User: What chemical problem does this site pose for a binder?

Advisor: The target, a DUF6924 domain-containing protein from Streptomyces carminius, mixes greasy phenylalanine and methionine side chains with acidic and neutral polar groups. A binder must cover the former without leaving the latter buried and unpaired. All structures and outcomes here are computed, not measured, and may be mistaken.

User: The target sequence is MVVRTDFSSEKRWNLLQQVLEPDERHSFTSYVEFVDDPAYRDVAPERFLELVSADGPGAGFLFVADRIALLDDEFPLVVLGLSRYKERGTTFRTCAFEVDAVSGNLSVCHMGFDEFAEAVDPDGVFRGF

The starting minibinder is SNVDEGAVARIVAYILENLYNFGIGELEEIIKVLQKLAVEVSHNRVLENQVKHTIYKSRKRIKELQ

The two are predicted to dock like this:
């Protein structure tokens, strides 16, 4: 799930959605749902720990499209840990190009959140292993 | 590519479970094989990422052994 928190540019938001659309090359692609709700304008990522029930169904993580993510050409999305374990409330950023890999591997519980968070570039953005 | 993705996933799991049992020379050969597999499974972004992660862990282990 990709939650929009910056509403300053509809063009940038639409472009992010195009970048994150599955292409025909991917035979095994993680899907993402988009949340475009003005109620989340400028909400800090950690606020979603309170908004998403720890007891409810859902992914153990969330993507946030904030101002930084939407202004940069690589769309460095915030990845927020939502699980009940050590990764809850932790964040790193991922470029949009890696979202399907990050989403898919976190969803199948193959890799822990910390495996991605430790492999970020010096600017805090995961761009692949 | 006509690769068995289930076999690739099992190879990755085996290497990670035995990572600390390999020597430097074995890890170097493992990386060569994994690099080829990453290309062959590139259409499956999840599996490709798992292969690349295993290469990353193998390189780190080589550094630890030196």

What about alanine in place of the binder's Ser42, with phenylalanine in place of His53?

Advisor: Ser42, in a loop, has no lasting contact. His53, on helix 3, lies against the target's Met111 and Phe129 and hydrogen-bonds to its Glu115. Predicted binding is about the same, so the start remains the running best. Ala42 stays unengaged; Phe53 touches the same partners without the hydrogen bond.

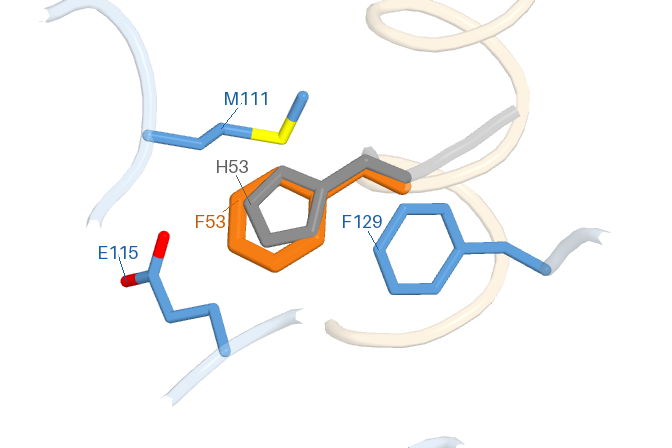
Phenylalanine in place of His53 beside Met111, Glu115 and Phe129, with the old side chain gray, the new orange and the target blue. Dashes in these pictures mark polar contacts in a single prediction; the description keeps to bonds found in a majority of the models.

User: And phenylalanine in place of His53 alone?

Advisor: Giving up that histidine's bond to Glu115, the design scores level with the start and is not kept. Phe53 meets the same target residues, while the binder's Gln50 again loses the target's Met111. Greasier packing may just offset these losses.

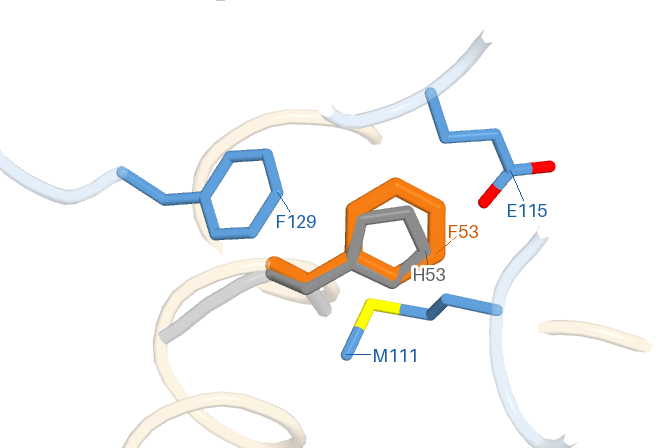
Phenylalanine in place of His53, with the target's Met111, Glu115 and Phe129.

User: Serine in place of Arg45, and tyrosine in place of Gln50?

Advisor: Both sit on helix 3. Arg45 touches the target's His26 and Phe97 and forms salt bridges with Glu98 and Asp100. Gln50 hydrogen-bonds to the target's Asn105 and touches His110 and Met111. The modelled interface improves, making this the running best. Ser45 hydrogen-bonds to Asp100, Tyr50 covers His110 and Met111, and the binder's Asn49 takes over bonding to Asn105. A broad ring plausibly suits that patch, though the changes are not separated.

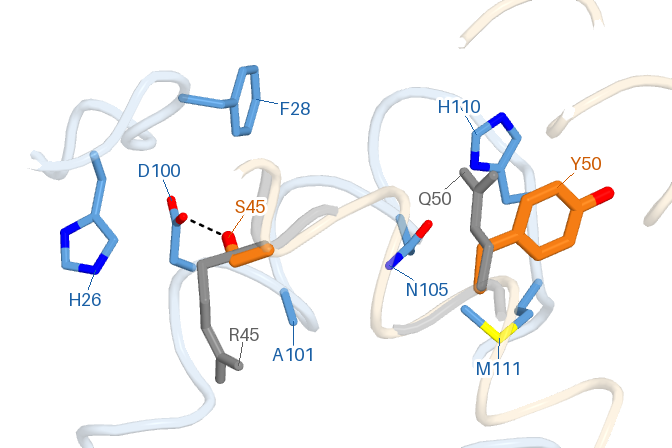
Serine in place of Arg45 and tyrosine in place of Gln50, near the target's Asp100, Asn105, His110 and Met111.

User: How about glutamate in place of Asn44, with leucine in place of Tyr56?

Advisor: Asn44, in the loop, grazes the target's Ser27 and Phe28; Tyr56, on helix 3, rests on its Ala119 and Phe129. Predicted binding is far weaker, with no reliable placement of the binder. Losing the ring or adding acid near an acidic site could be responsible.

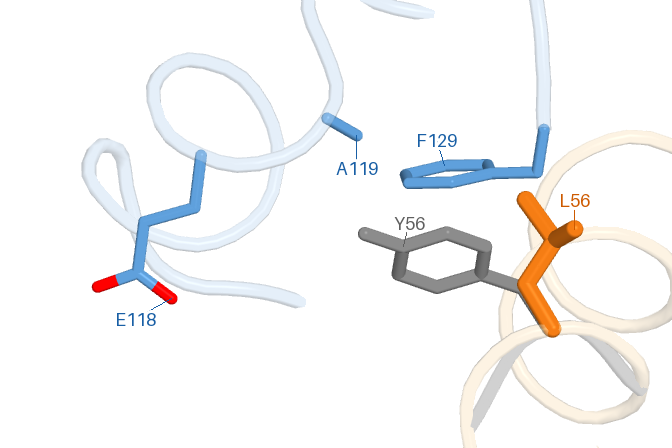
Leucine in place of Tyr56, overlaid on the earlier pose near the target's Glu118, Ala119 and Phe129.

User: Valine in place of Tyr50?

Advisor: Tyr50 spans the target's His110 and Met111. The design scores below the running best. Valine reaches only Met111, and the binder loses both Asn49's bond to Asn105 and Lys57's salt bridge to Glu115. Being hydrophobic is apparently not enough without the ring's reach.

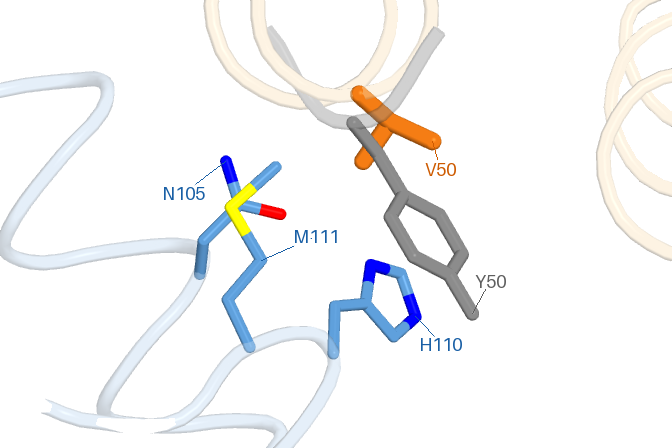
Valine in place of Tyr50, with the target's Asn105, His110 and Met111.

User: What does phenylalanine in place of His53 do alongside Ser45 and Tyr50?

Advisor: His53 here contacts the target's Met111, Glu115 and Phe129. This time the change is expected to enhance affinity, and it joins the running best. Phe53 keeps those partners, although Tyr50 slips off Met111. A nonpolar ring probably suits the methionine and phenylalanine, but the contacts don't clearly explain why it helps only now.

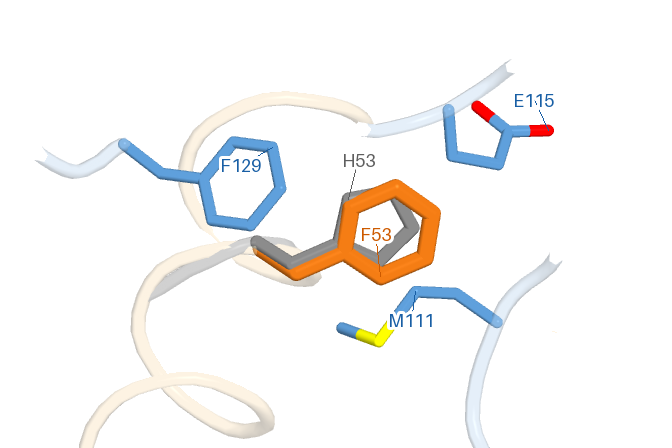
Phenylalanine in place of His53, among the target's Met111, Glu115 and Phe129.

User: Aspartate in place of Glu5, and valine in place of Asn44?

Advisor: Glu5, on helix 1, brushes the target's Ser27, and Asn44 now leans on its Phe28. This is a poorer predicted binder. Asp5 makes no persistent contact and Val44 only skims Ser27, so losing Phe28 may be the cost.

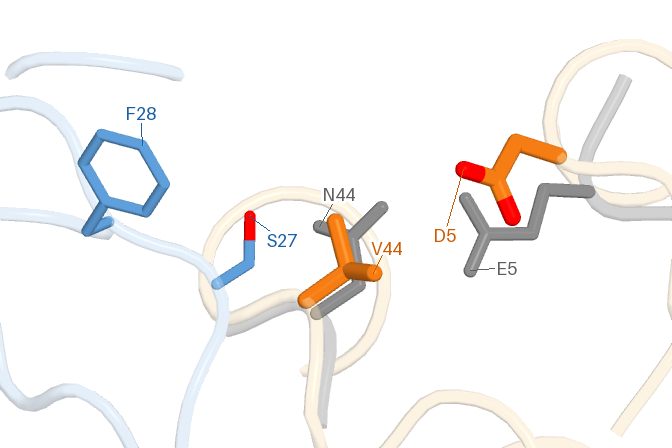
Aspartate in place of Glu5 and valine in place of Asn44, with the target's Ser27 and Phe28.

User: Tryptophan in place of Val46, plus leucine in place of Lys52?

Advisor: On helix 3, Val46 nestles against the target's Phe28, Gly104 and Asn105, its backbone bonding to Asn105. Lys52 just reaches the target's Phe129. The modelled interface deteriorates sharply. Trp46 keeps the backbone bond but trades Phe28 for His110, while Leu52 stays marginal. Tryptophan may be too bulky for so close an approach.

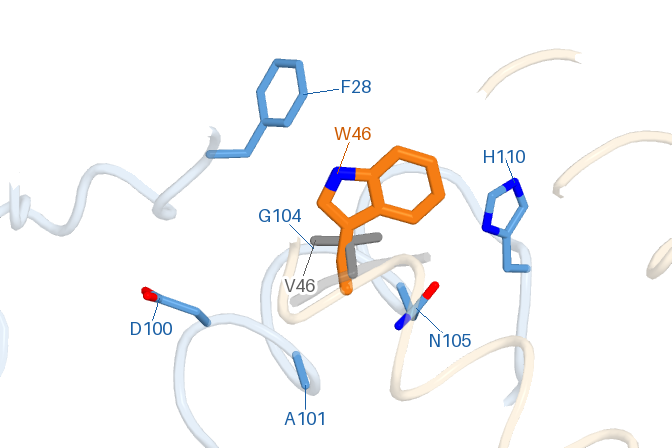
Tryptophan in place of Val46, near the target's Phe28, Gly104, Asn105 and His110.

User: Serine in place of Asn49, with glutamine in place of Tyr50?

Advisor: Asn49 sits against the target's Ala101 and Phe129 and bonds to Asn105; Tyr50 contacts His110. The design scores far below the running best. Ser49 makes only glancing contacts, probably being too short. Gln50 retains His110 and bonds to Asn105, but the binder loses Lys57's salt bridge and His43's backbone bond to the target's Ser27.

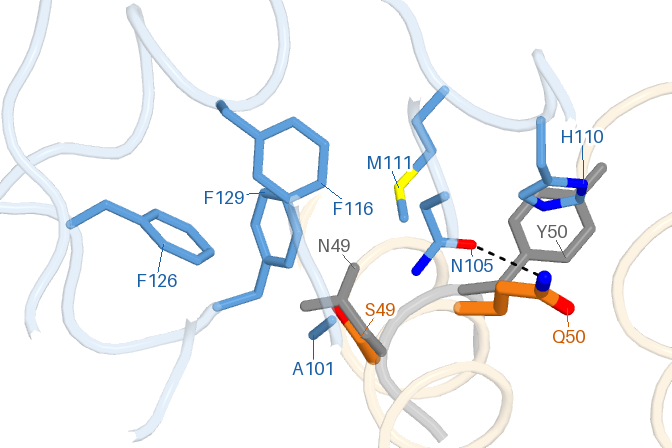
Serine in place of Asn49 and glutamine in place of Tyr50, near the target's Ala101, Asn105, His110 and Phe129.

User: Threonine in place of His43, and tyrosine in place of Asn49?

Advisor: His43, in the loop, has that backbone bond to Ser27, and Asn49 bonds to Asn105. Predicted binding is weaker. Thr43 disengages. Tyr49 reaches the target's Phe28, Met111 and Glu98, and Tyr50 gains hydrogen bonds, yet the binder's Val46 loses Gly104 and its bond to Asn105, and Ser45 releases Asp100. The larger ring may pry the start of the helix away.

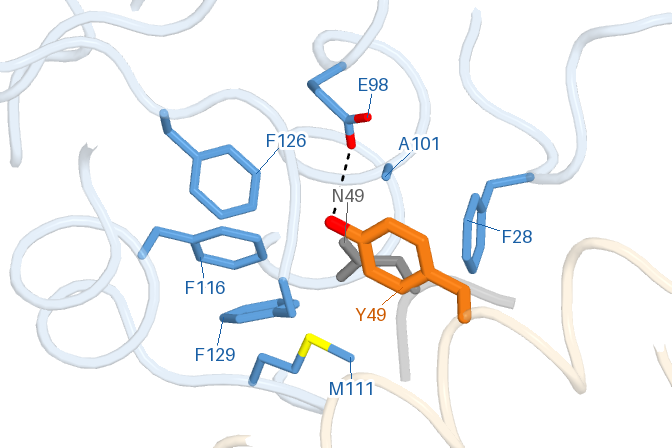
Tyrosine in place of Asn49, near the target's Phe28, Glu98, Ala101, Met111 and Phe129.

User: Glutamate in place of Ala9, with glutamine in place of Lys52?

Advisor: Ala9, on helix 1, has no regular partner, and Lys52 grazes the target's Phe129. The result is a better predicted binder and becomes the running best. Glu9 touches and hydrogen-bonds to the target's His110, while Gln52 stays peripheral and His43 loses its backbone bond. A foothold for a second helix is the likelier explanation, although Gln52 may contribute.

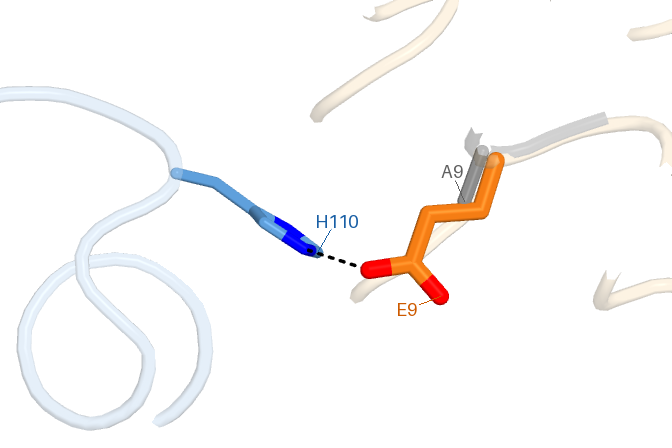
Glutamate in place of Ala9, with the target's His110.

User: Asparagine in place of His43, and arginine in place of Ser45?

Advisor: His43 now only brushes the target's His26, and Ser45 its Asp100 and Ala101. The design scores about even, so the running best stands. Asn43 bonds to the target's Ser27, and Arg45 restores the salt bridges with Glu98 and Asp100. Pulling these groups out of water may cost as much as pairing them returns.

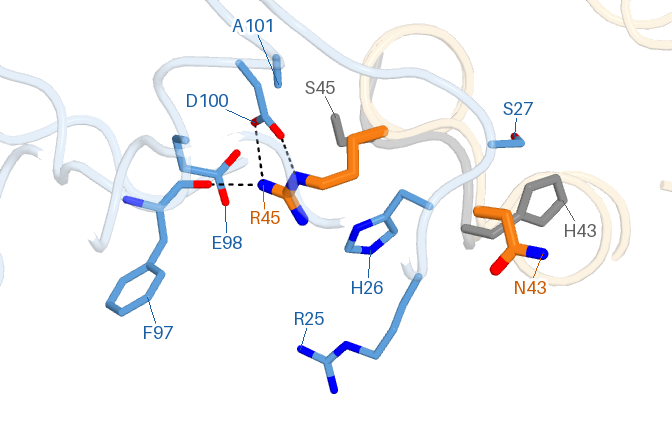
Asparagine in place of His43 and arginine in place of Ser45, near the target's His26, Ser27, Glu98 and Asp100.

User: Serine in place of both His43 and Tyr50?

Advisor: His43 skims the target's His26, while Tyr50 again covers its His110 and Met111. The pair is expected to reduce affinity greatly. The binder adopts another pose, and neither serine holds a contact, consistent with the ring serving as an anchor.

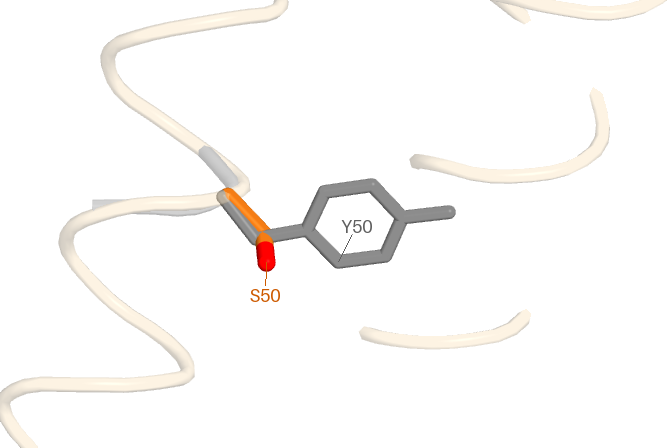
Serine in place of Tyr50, with the old binder overlaid on the new pose and no target residue close enough to draw.

User: Alanine in place of Glu9, and histidine in place of Phe53?

Advisor: Glu9 bonds to the target's His110; Phe53 lies against its Met111, Glu115 and Phe129. The modelled interface deteriorates. Ala9 cannot hold His110, while His53 keeps the ring's partners and bonds to Glu115. That bond seemingly fails to repay the lost foothold and the more polar ring.

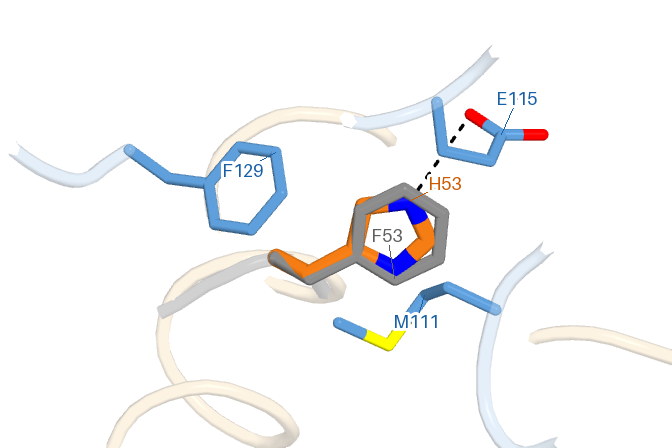
Histidine in place of Phe53, with the target's Met111, Glu115 and Phe129.

User: Tyrosine in place of Asn49, with methionine in place of Tyr50?

Advisor: Asn49 bonds to the target's Asn105, and Tyr50 covers His110 and Met111. This is a much poorer predicted binder, with no trustworthy docking arrangement. Crowding at 49 and a missing ring at 50 may compound each other.

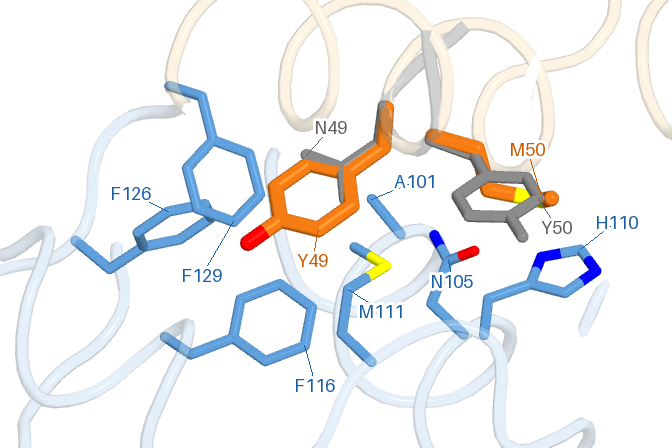
Tyrosine in place of Asn49 and methionine in place of Tyr50, overlaid on the earlier pose near the target's Asn105, His110 and Met111.

User: Tryptophan in place of Tyr50, and glutamine in place of Phe53?

Advisor: The existing rings flank the target's Met111, with Tyr50 also on His110 and Phe53 on Glu115 and Phe129. Predicted binding is much weaker, and the binder's position becomes uncertain. Tryptophan may be oversized, or glutamine too polar for the greasy patch.

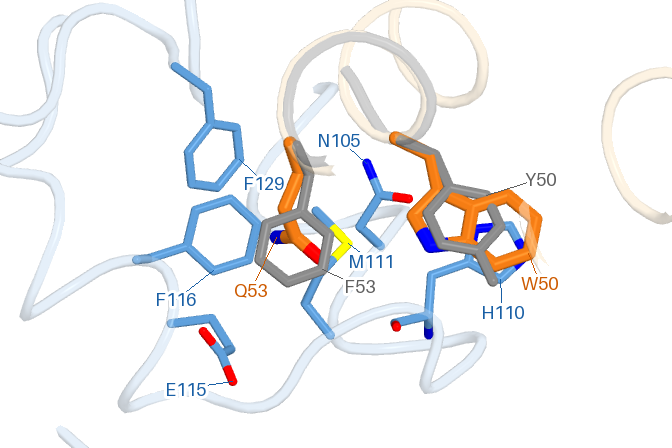
Tryptophan in place of Tyr50 and glutamine in place of Phe53, overlaid on the earlier pose near the target's His110, Met111 and Phe129.

User: Threonine in place of His43, with arginine in place of Lys60?

Advisor: His43 lightly touches the target's His26, and Lys60, on helix 3, its Glu118. The design scores well below the running best. The pose shifts, leaving Thr43 unengaged and Arg60 against the target's Phe97. Such slight original contacts don't explain the size of the loss.

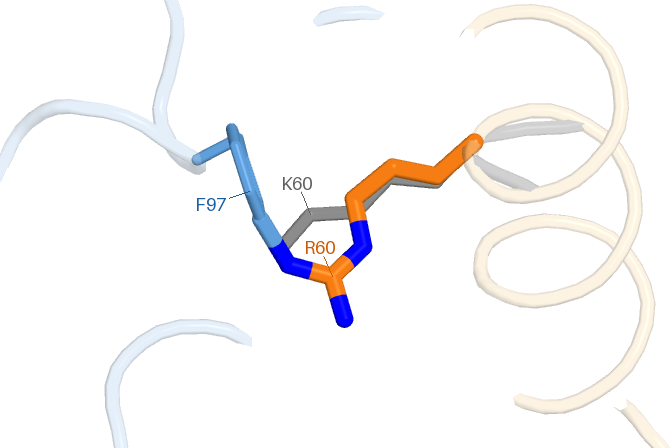
Arginine in place of Lys60 by the target's Phe97, with the old binder overlaid on the new pose.

User: Alanine in place of Ser45, and isoleucine in place of Phe53?

Advisor: Ser45 grazes the target's Asp100 and Ala101; Phe53 covers its Met111, Glu115 and Phe129. The modelled interface deteriorates badly, and no dependable pose emerges. Branched isoleucine may fit poorly where a flat ring lay, though Ala45 could share the blame.

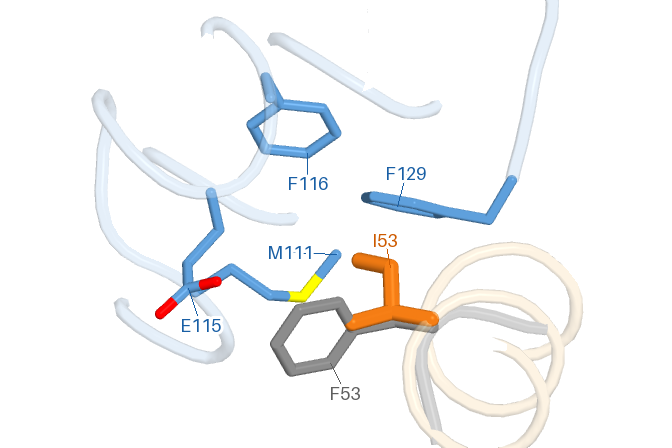
Isoleucine in place of Phe53, overlaid on the earlier pose near the target's Met111, Glu115, Phe116 and Phe129.

User: Aspartate in place of both Asn44 and Asn49?

Advisor: Asn44 leans on the target's Phe28, while Asn49 contacts its Ala101 and Phe129 and bonds to Asn105. These changes are expected to reduce affinity. Asp44 loosens from Phe28, Asp49 retains only Ala101 and sits near the target's Glu98, and Lys57's salt bridge disappears. The shapes are similar, so charge repulsion is a likely cause.

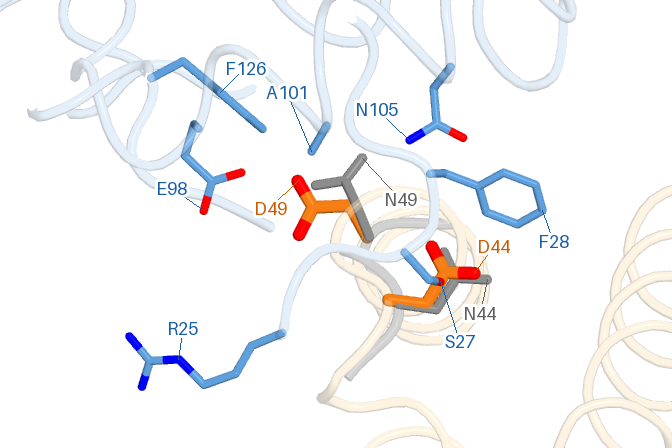
Aspartate in place of Asn44 and Asn49, near the target's Phe28, Glu98, Ala101 and Asn105.

User: Which design is best overall?

Advisor: The one carrying Glu9, Ser45, Tyr50, Gln52 and Phe53. Its predicted binding is far stronger than the start's, and its interface is modelled with confidence.

Its sequence is SNVDEGAVERIVAYILENLYNFGIGELEEIIKVLQKLAVEVSHNSVLENYVQFTIYKSRKRIKELQ

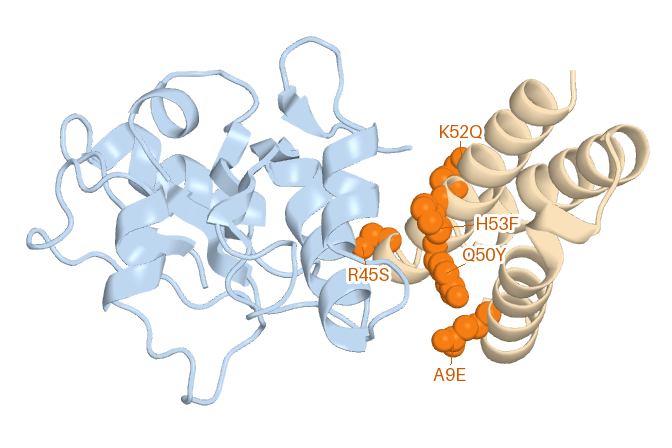
The final complex, with the target pale blue, the binder pale orange and side chains that differ from the start as orange spheres.

User: So what does this target want from a binder?

Advisor: The predictions favor an aromatic face on helix 3: Tyr50 over the target's His110 and Met111, Phe53 over Met111 and Phe129, and Tyr56 over Ala119 and Phe129. Beside these, they favor compact Val46 against the target's Gly104 and Asn105, and neutral Asn49 bonding to Asn105. At the edges, the binder's Asn44 meets Phe28, Lys57 pairs with Glu115, and Glu9 bonds to His110. Salt bridges from position 45 appear dispensable.

The predictions disfavor removing those rings, adding bulk at 46 or 49, shortening 49, and placing acids at 44 or 49. Most of these warnings come from paired changes, so the firmest single-position evidence supports tyrosine at 50 and, in that setting, phenylalanine at 53.